Student: The target is isoform 2 of mammalian AFG2-interacting ribosome maturation factor: MAHDQPLLVVQEALRKCFPVVEEQQNLWQSTLQDCSPLLSSLSNLAEQLQAAQSLRFEDVPALRPFPDLQERLRRKQLEAGDVVLDKLAERLATLLKVRNTINSHVEQVFQAYEQHAAVLDIDTVLRPSVVSPSVADMLEWLQDIDRHYGGSYPSSAS

The starting minibinder is: MRRPIFSAFDDFDELLEEVERILKRMGGDDDPDPRKDAQEFQKFLKDAFLNGDDAEEILEEFKRRRRRR

The two are predicted to dock like this:
């Protein structure tokens, strides 16, 4: 019998992986872009806090009996900062999810390939078609992407 | 058109460093509480990235810690 089942498993893994990687790369970029206004908001709050700190409320005669006003202002400013930090934390968690999703899908492809590597013909793996790159080309491209997102592979090390 | 490919850790680390710098400015030189919050924020999320932790669990733990404050 032909060994089409192992090749079909690897080809199906590749077919499922590339659209996910592309979508996740787009999500990574849009999520980074969403962080910029949040960083600007947080920086503006930092400037407001620094300005309020350089004004000594106890040195203004009308305000000296009310030292809790300065603390209340500071708490409100820090609460506003917490809202922005919550939004940033959600964006950073999305970046973590993108990285983990890409690494997981790429690892699944390589595990499928490695499980069947002994029975896959090298000429078949290296052969492109008229309309697609070879299996080897696609695996190499996925390895490059995984490296760029991982810095190191999330490993099923052994 | 080809999409640019970046080192994801470098992007993430740069974001965390920027957040840390801003949070330290919010506390000023003499106030240790905002500086401690900035260091905890950076450490928590950097560890999550390096360990490959589940993002949903990390976000929920972050929200839990903030509700308790």
């Amino acid at each position: 019998m032909a060994h089409d089942q192992p090749l079909l498993v690897v080809q199906e893994a590749l077919r499922k992986c590339f659209p996910v990687v592309e979508e996740q790369q787009n999500l990574w970029q849009s999520t980074l872009q969403d962080c910029s206004p949040l960083l600007s908001s947080l920086s503006n709050l930092a400037e407001q806090l620094q300005a309020a700190q350089s004004l000594r409320f106890e040195d203004v005669p009308a305000l000296r009996p009310f030292p809790d006003l300065q603390e209340r202002l500071r708490r409100k400013q820090l609460e506003a900062g917490d809202v922005v930090l919550d939004k940033l934390a959600e964006r950073l968690a999305t970046l973590l999810k993108v990285r983990n999703t890409i690494n997981s899908h790429v690892e699944q492809v390589f595990q499928a390939y490695e499980q069947h590597a002994a029975v896959l013909d090298i000429d078949t793996v290296l052969r492109p078609s008229v309309v697609s790159p070879s299996v080897a080309d696609m695996l190499e491209w996925l390895q490059d992407i995984d490296r760029h997102y991982g810095g190191s592979y999330p490993s099923s090390a052994s | 058109m080809r999409r640019p490919i970046f080192s994801a850790f470098d992007d993430f680390d740069e974001l965390l460093e920027e957040v840390e710098r801003i949070l330290k400015r919010m506390g000023g030189d003499d106030d240790p509480d905002p500086r401690k919050d900035a260091q905890e924020f950076q450490k928590f999320l950097k560890d999550a990235f390096l360990n490959g932790d589940d993002a949903e669990e990390i976000l929920e733990e972050f929200k839990r810690r903030r509700r308790r404050r």

How does it sit?

Tutor: Its three helices cover a leucine-rich helical surface. Binder Phe12, Leu15, Phe41 and Leu45 gather around target Leu92, while binder Asp31 and Arg66 form salt bridges with target Arg74 and Asp82 respectively. All the structures here are computed, as is every verdict on whether binding rises, falls or holds.

Student: The first mutant changes Arg3 to His and Ala8 to Tyr. Arg3, in a loop, has no steady contact. Ala8, in helix 1, touches target Trp28 and Tyr149 and makes a backbone hydrogen bond with His148.

Tutor: The pair is predicted to weaken binding. The binder shifts, Tyr8 meets target Gln25 and Gln29 instead, and His3 finds no partner. The ring may be too bulky, though neither replacement is isolated.

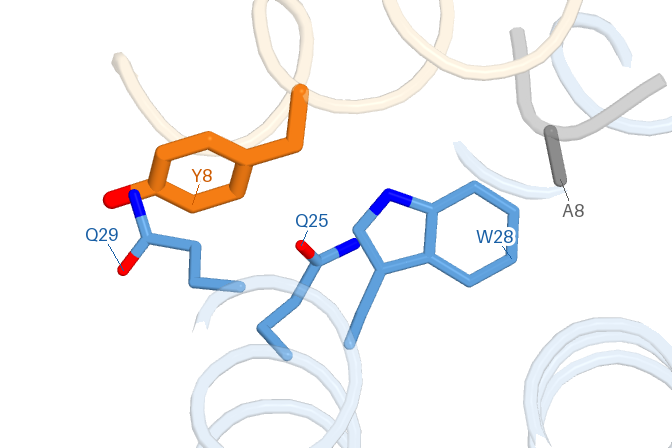
Ala8 to Tyr near target Gln25, Trp28 and Gln29, with the old binder overlaid on the new pose, the old side chain gray, the new orange and target residues blue. These views use one predicted model apiece and draw its polar contacts as dashes; the text follows the consensus of the predictions, so the two can differ.

Student: What about Glu18 to Tyr with Asp31 to Asn? Glu18 in helix 1 rests on target Leu39, and the loop residue Asp31 pairs with target Arg74.

Tutor: Predicted binding is far weaker, and no reliable pose emerges. Removing the charge facing Arg74 could matter, but so could the new ring.

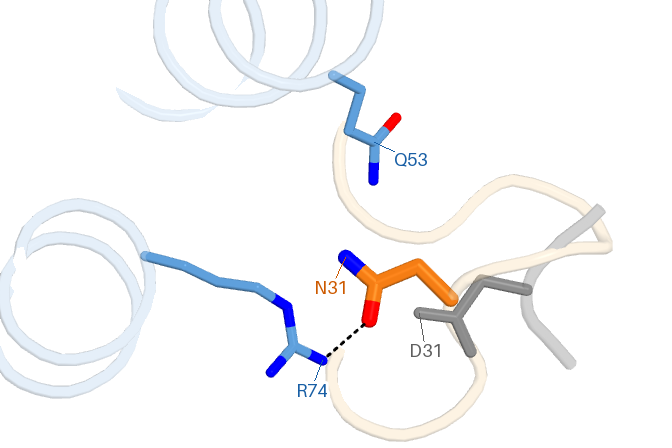
Asp31 to Asn, with target Gln53 and Arg74.

Student: And Leu15 to Val, where helix 1 touches target Leu32, Cys35 and Leu92?

Tutor: This is predicted to strengthen binding and becomes the running best. Val15 keeps Cys35 and Leu92, and binder Phe41 now reaches target Leu88. Perhaps the shorter side chain lets the helices settle closer. Binder Asp37 also ends up near the like-charged target Asp82.

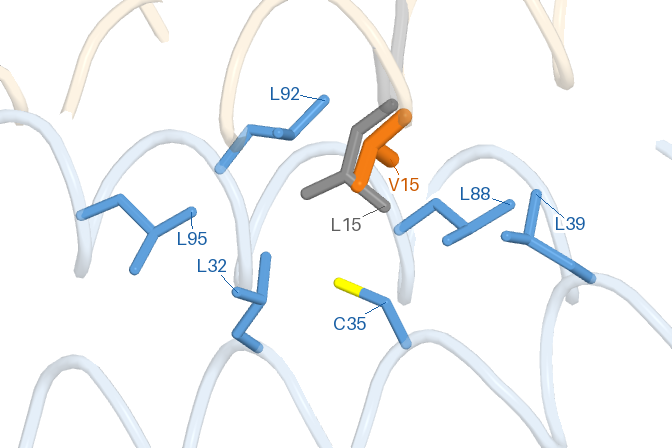
Leu15 to Val among target Leu32, Cys35, Leu39, Leu88, Leu92 and Leu95.

Student: With Val15 kept, take Ala8 to Met and Asp29 to Asn. Ala8 sits against target Trp28, His148 and Tyr149, while Asp29, in a loop, has no lasting contact.

Tutor: That mutant is inferior by the score. Met8 keeps Trp28 and Tyr149 but loses His148, hydrogen bond included, and Asn29 stays unengaged. Crowding at position 8 is plausible.

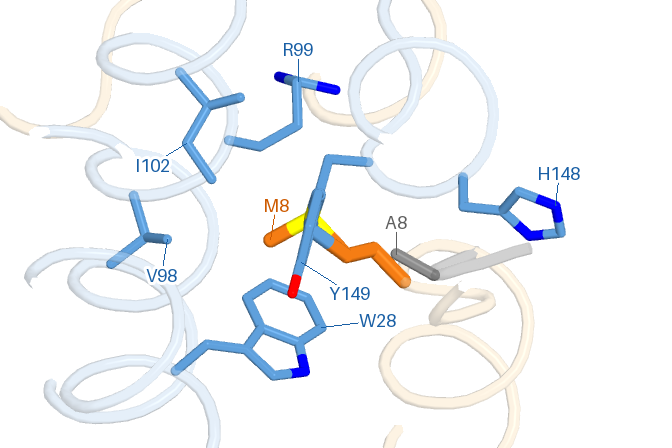
Ala8 to Met near target Trp28, His148 and Tyr149.

Student: Suppose Ala8 to Met comes with Ala55 to Pro? Ala55 in helix 3 touches target Ala93, Leu96 and Lys97.

Tutor: Expect a much weaker binder. Met8 again loses His148, Pro55 loses Lys97, and binder Asp53 no longer hydrogen-bonds to target Asn100. Proline can strain a helix, but either replacement could be responsible.

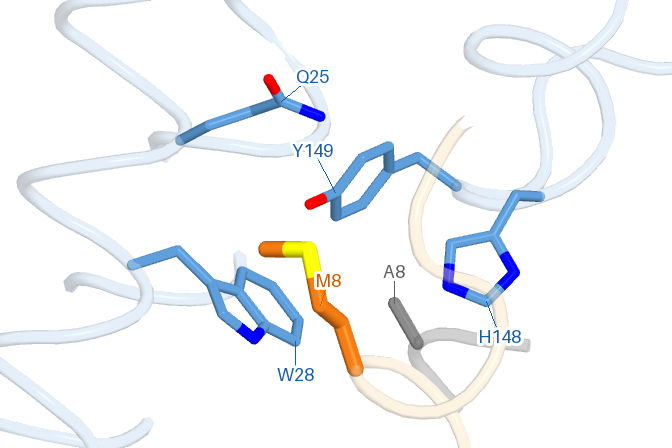
Ala8 to Met, with target Gln25, Trp28, His148 and Tyr149.

Student: And Ala8 to Met alone, at that same site beside target His148?

Tutor: It is predicted to diminish binding sharply. Met8 touches all three of alanine's partners, but the backbone hydrogen bond is gone, suggesting that a long side chain holds the backbone away. The contacts don't explain why the drop is smaller alongside Asn29.

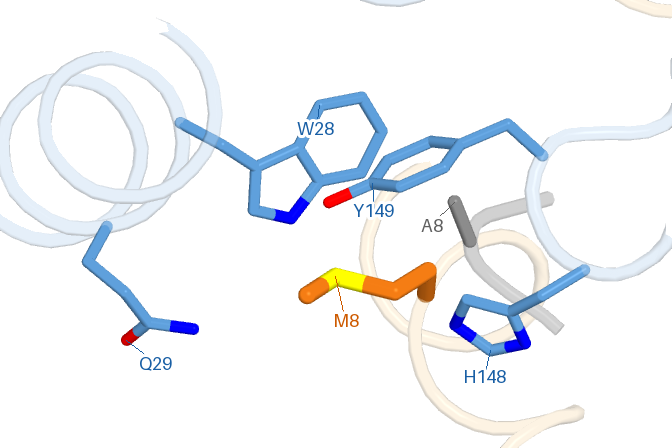
Ala8 to Met beside target Trp28, Gln29, His148 and Tyr149.

Student: How about Asp11 to Arg? Asp11 in helix 1 lies against target Leu32.

Tutor: Predicted binding is much weaker. Arg11 still touches Leu32, but binder Phe41 loses target Leu88 and binder Phe49 loses target Trp28. Added length or reversed charge may unsettle the fit, though the local contact offers no explanation.

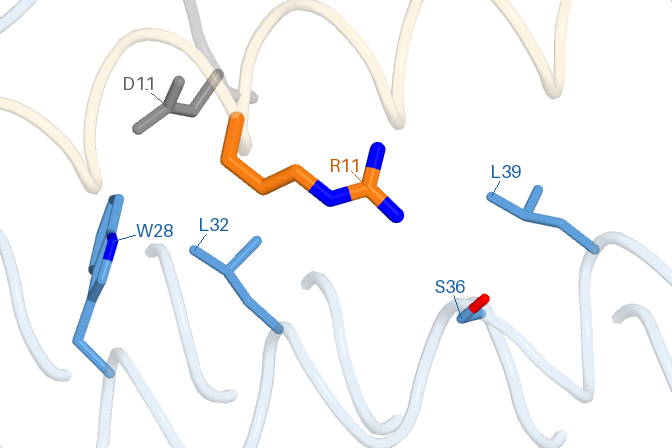
Asp11 to Arg near target Trp28, Leu32, Ser36 and Leu39.

Student: Next come Ala8 to Asn, by target His148, and Phe41 to Val. Phe41 in helix 2 spans target Leu85, Leu88, Ala89 and Leu92.

Tutor: The mutant is far inferior by the score, with no dependable pose. Valine probably leaves a hydrophobic gap, and asparagine may crowd position 8, but their effects can't be separated.

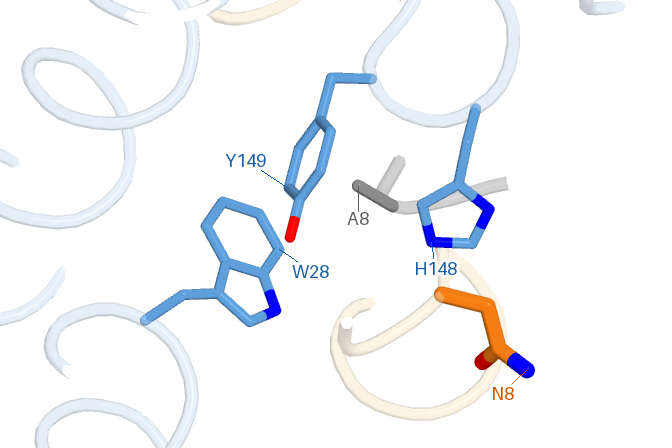
Ala8 to Asn, with target Trp28, His148 and Tyr149.

Student: What does Leu59 to Ala do? Leu59 in helix 3 covers target Ala89, Glu90 and Ala93.

Tutor: It is predicted to weaken binding. Ala59 only grazes the two alanines. They are so small that the binder probably has to supply the bulk here.

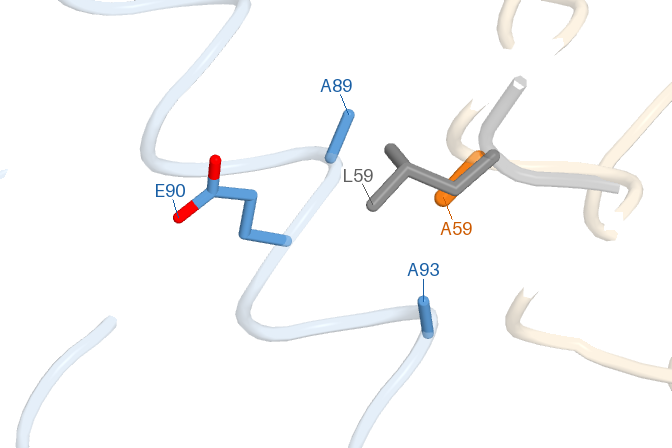
Leu59 to Ala opposite target Ala89, Glu90 and Ala93.

Student: And Ala8 to Phe, against target Trp28, His148 and Tyr149?

Tutor: It is expected to be a far weaker binder, and its placement is uncertain. Aromatic neighbours might seem to invite a ring, but every mutant enlarging position 8 has fared worse, which suggests little room.

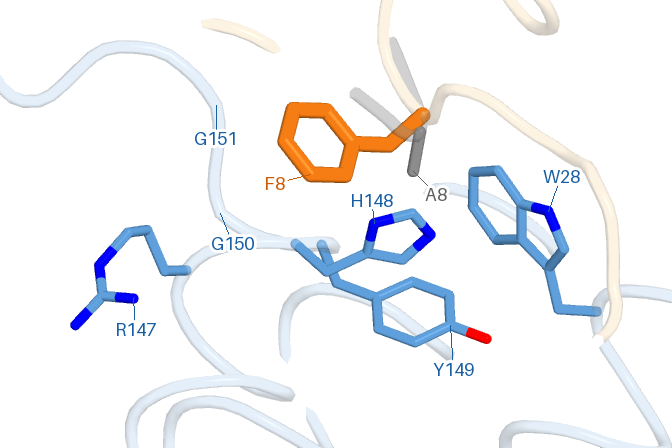
Ala8 to Phe near target Trp28, His148 and Tyr149.

Student: Consider Asp37 to Arg with Phe62 to Tyr. Asp37 in helix 2 is near target Asp82, and Phe62 in helix 3 touches target Leu85 and Ala89.

Tutor: Together they are predicted to boost binding, and both join Val15 in the running best. Arg37 forms a salt bridge with Asp82 and lies along target Leu78, while Tyr62 keeps only Ala89. Binder Phe9 also gains target Leu96, Arg99 and Tyr149. Turning repulsion into attraction is a likely reason, although neither replacement appears alone.

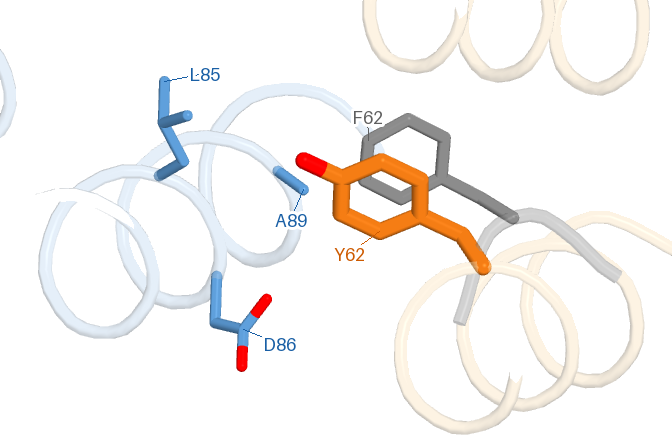
Phe62 to Tyr beside target Leu85, Asp86 and Ala89.

Student: From there, what about Lys63 to Leu? Lys63 in helix 3 touches target Asp86 and forms a salt bridge with Glu90.

Tutor: Predicted binding becomes far weaker. Leu63 keeps Asp86 but loses Glu90. This acidic patch probably favors a positive charge over a hydrocarbon.

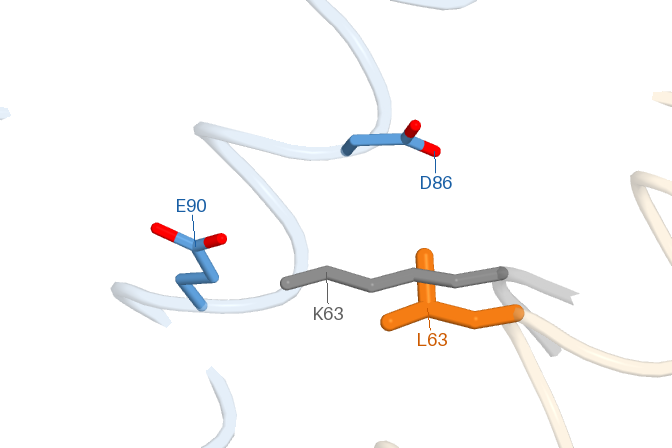
Lys63 to Leu facing target Asp86 and Glu90.

Student: And Lys63 to His at that patch, plus Phe44 to Tyr, where helix 2 touches target Ala89?

Tutor: This mutant is inferior by the score. Tyr44 has no steady contact, and His63 touches only Asp86. Histidine is shorter and mostly uncharged, so the missing salt bridge may again matter, though Tyr44 could contribute.

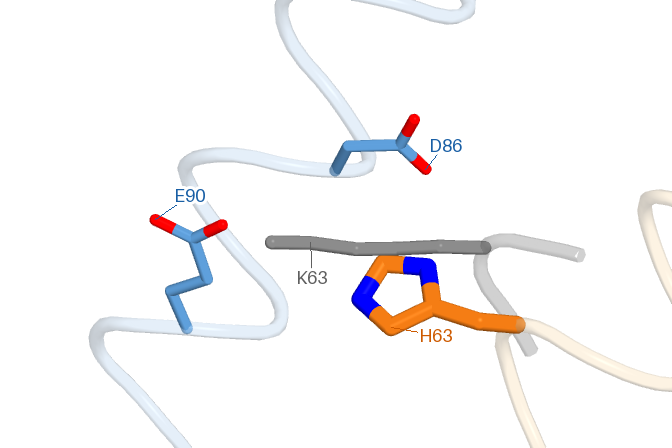
Lys63 to His facing target Asp86 and Glu90.

Student: What of Pro34 to Val? Pro34 in helix 2 just brushes target Leu78.

Tutor: Predicted binding is about the same, so the running best stands. Val34 meets target Leu49, and the binder's N-terminus reaches target Phe18 and Trp141, while binder Ala8 loses His148 and Tyr149. Gains and losses may cancel, and that backbone hydrogen bond seems dispensable here.

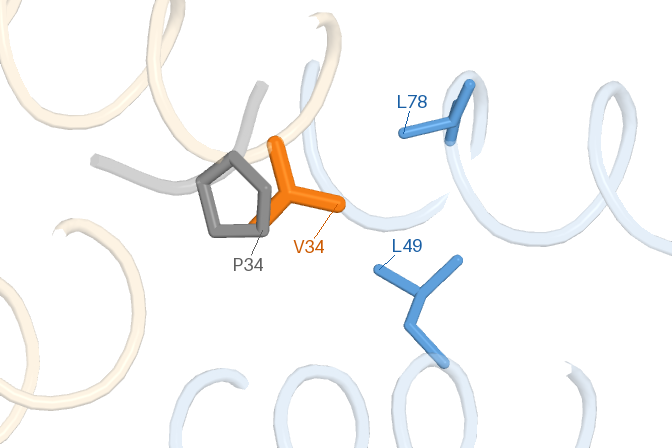
Pro34 to Val, with target Leu49 and Leu78.

Student: Take Phe49 to Trp with Arg66 to Tyr. Phe49 in helix 2 touches target Leu96, Arg99, Ser152 and Tyr153. Arg66 in helix 3 touches target Asp82 and has a salt bridge with Asp86.

Tutor: The score is essentially level, and neither is kept. Trp49 holds Leu96 and Arg99 and trades the other two for target Trp28, while Tyr66 loses steady contact. The replacements may both be tolerated, or may offset each other.

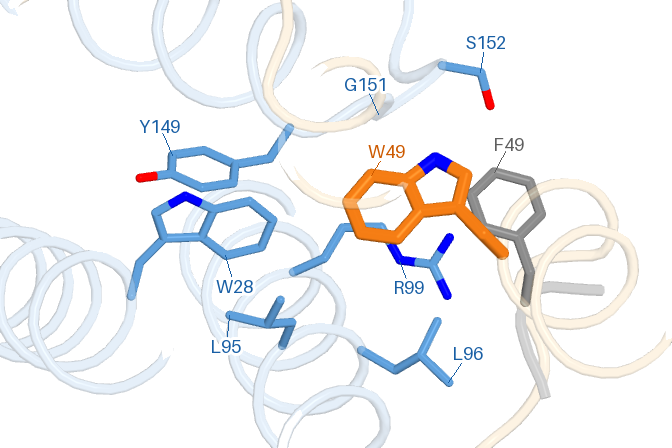
Phe49 to Trp near target Trp28, Leu96, Arg99 and Ser152.

Student: And Leu23 to Ile with Pro34 to Thr? Leu23 in helix 1 rests on target Leu85, and Pro34 skims target Leu78.

Tutor: Predicted binding hardly changes, so the running best stays. The pose shifts, leaving Ile23 in faint contact with Leu85 and Thr34 with target Leu49 and Leu78. New N-terminal contacts may again make up for Ala8 leaving target His148 and Tyr149.

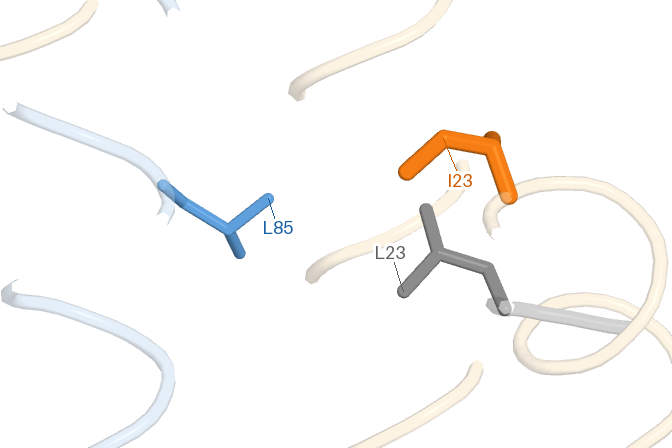
Leu23 to Ile beside target Leu85.

Student: Which design is best overall?

Tutor: The one carrying Leu15 to Val, Asp37 to Arg and Phe62 to Tyr. It is far superior to the start by the score, and its interface is confidently modelled: MRRPIFSAFDDFDEVLEEVERILKRMGGDDDPDPRKRAQEFQKFLKDAFLNGDDAEEILEEYKRRRRRR

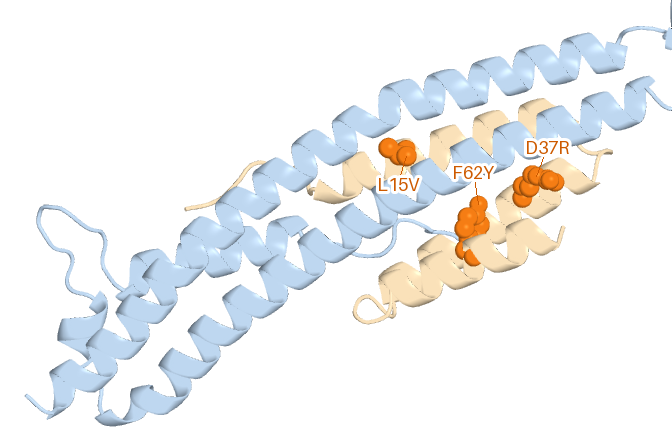
The whole final complex, with the target pale blue, the binder pale orange and side chains that differ from the start as orange spheres.

Student: So what does this target want from a binder?

Tutor: The predictions favor a hydrophobic centre of well-matched sizes. Binder Phe12, Val15, Phe41 and Leu45 surround target Leu92, with valine preferred to leucine at 15. Binder Leu59 supplies bulk over target Ala89, an aromatic at binder position 49 covers target Leu96, and binder position 8 does best as a small alanine.

Around that centre they favor complementary charges: binder Lys63 facing target Glu90 and, less certainly because those replacements come in pairs, binder Arg37 facing target Asp82 and binder Asp31 facing target Arg74. Binder position 34 looks tolerant. The predictions argue against enlarging position 8, putting arginine at 11, shrinking Leu59 or removing the charge at 63.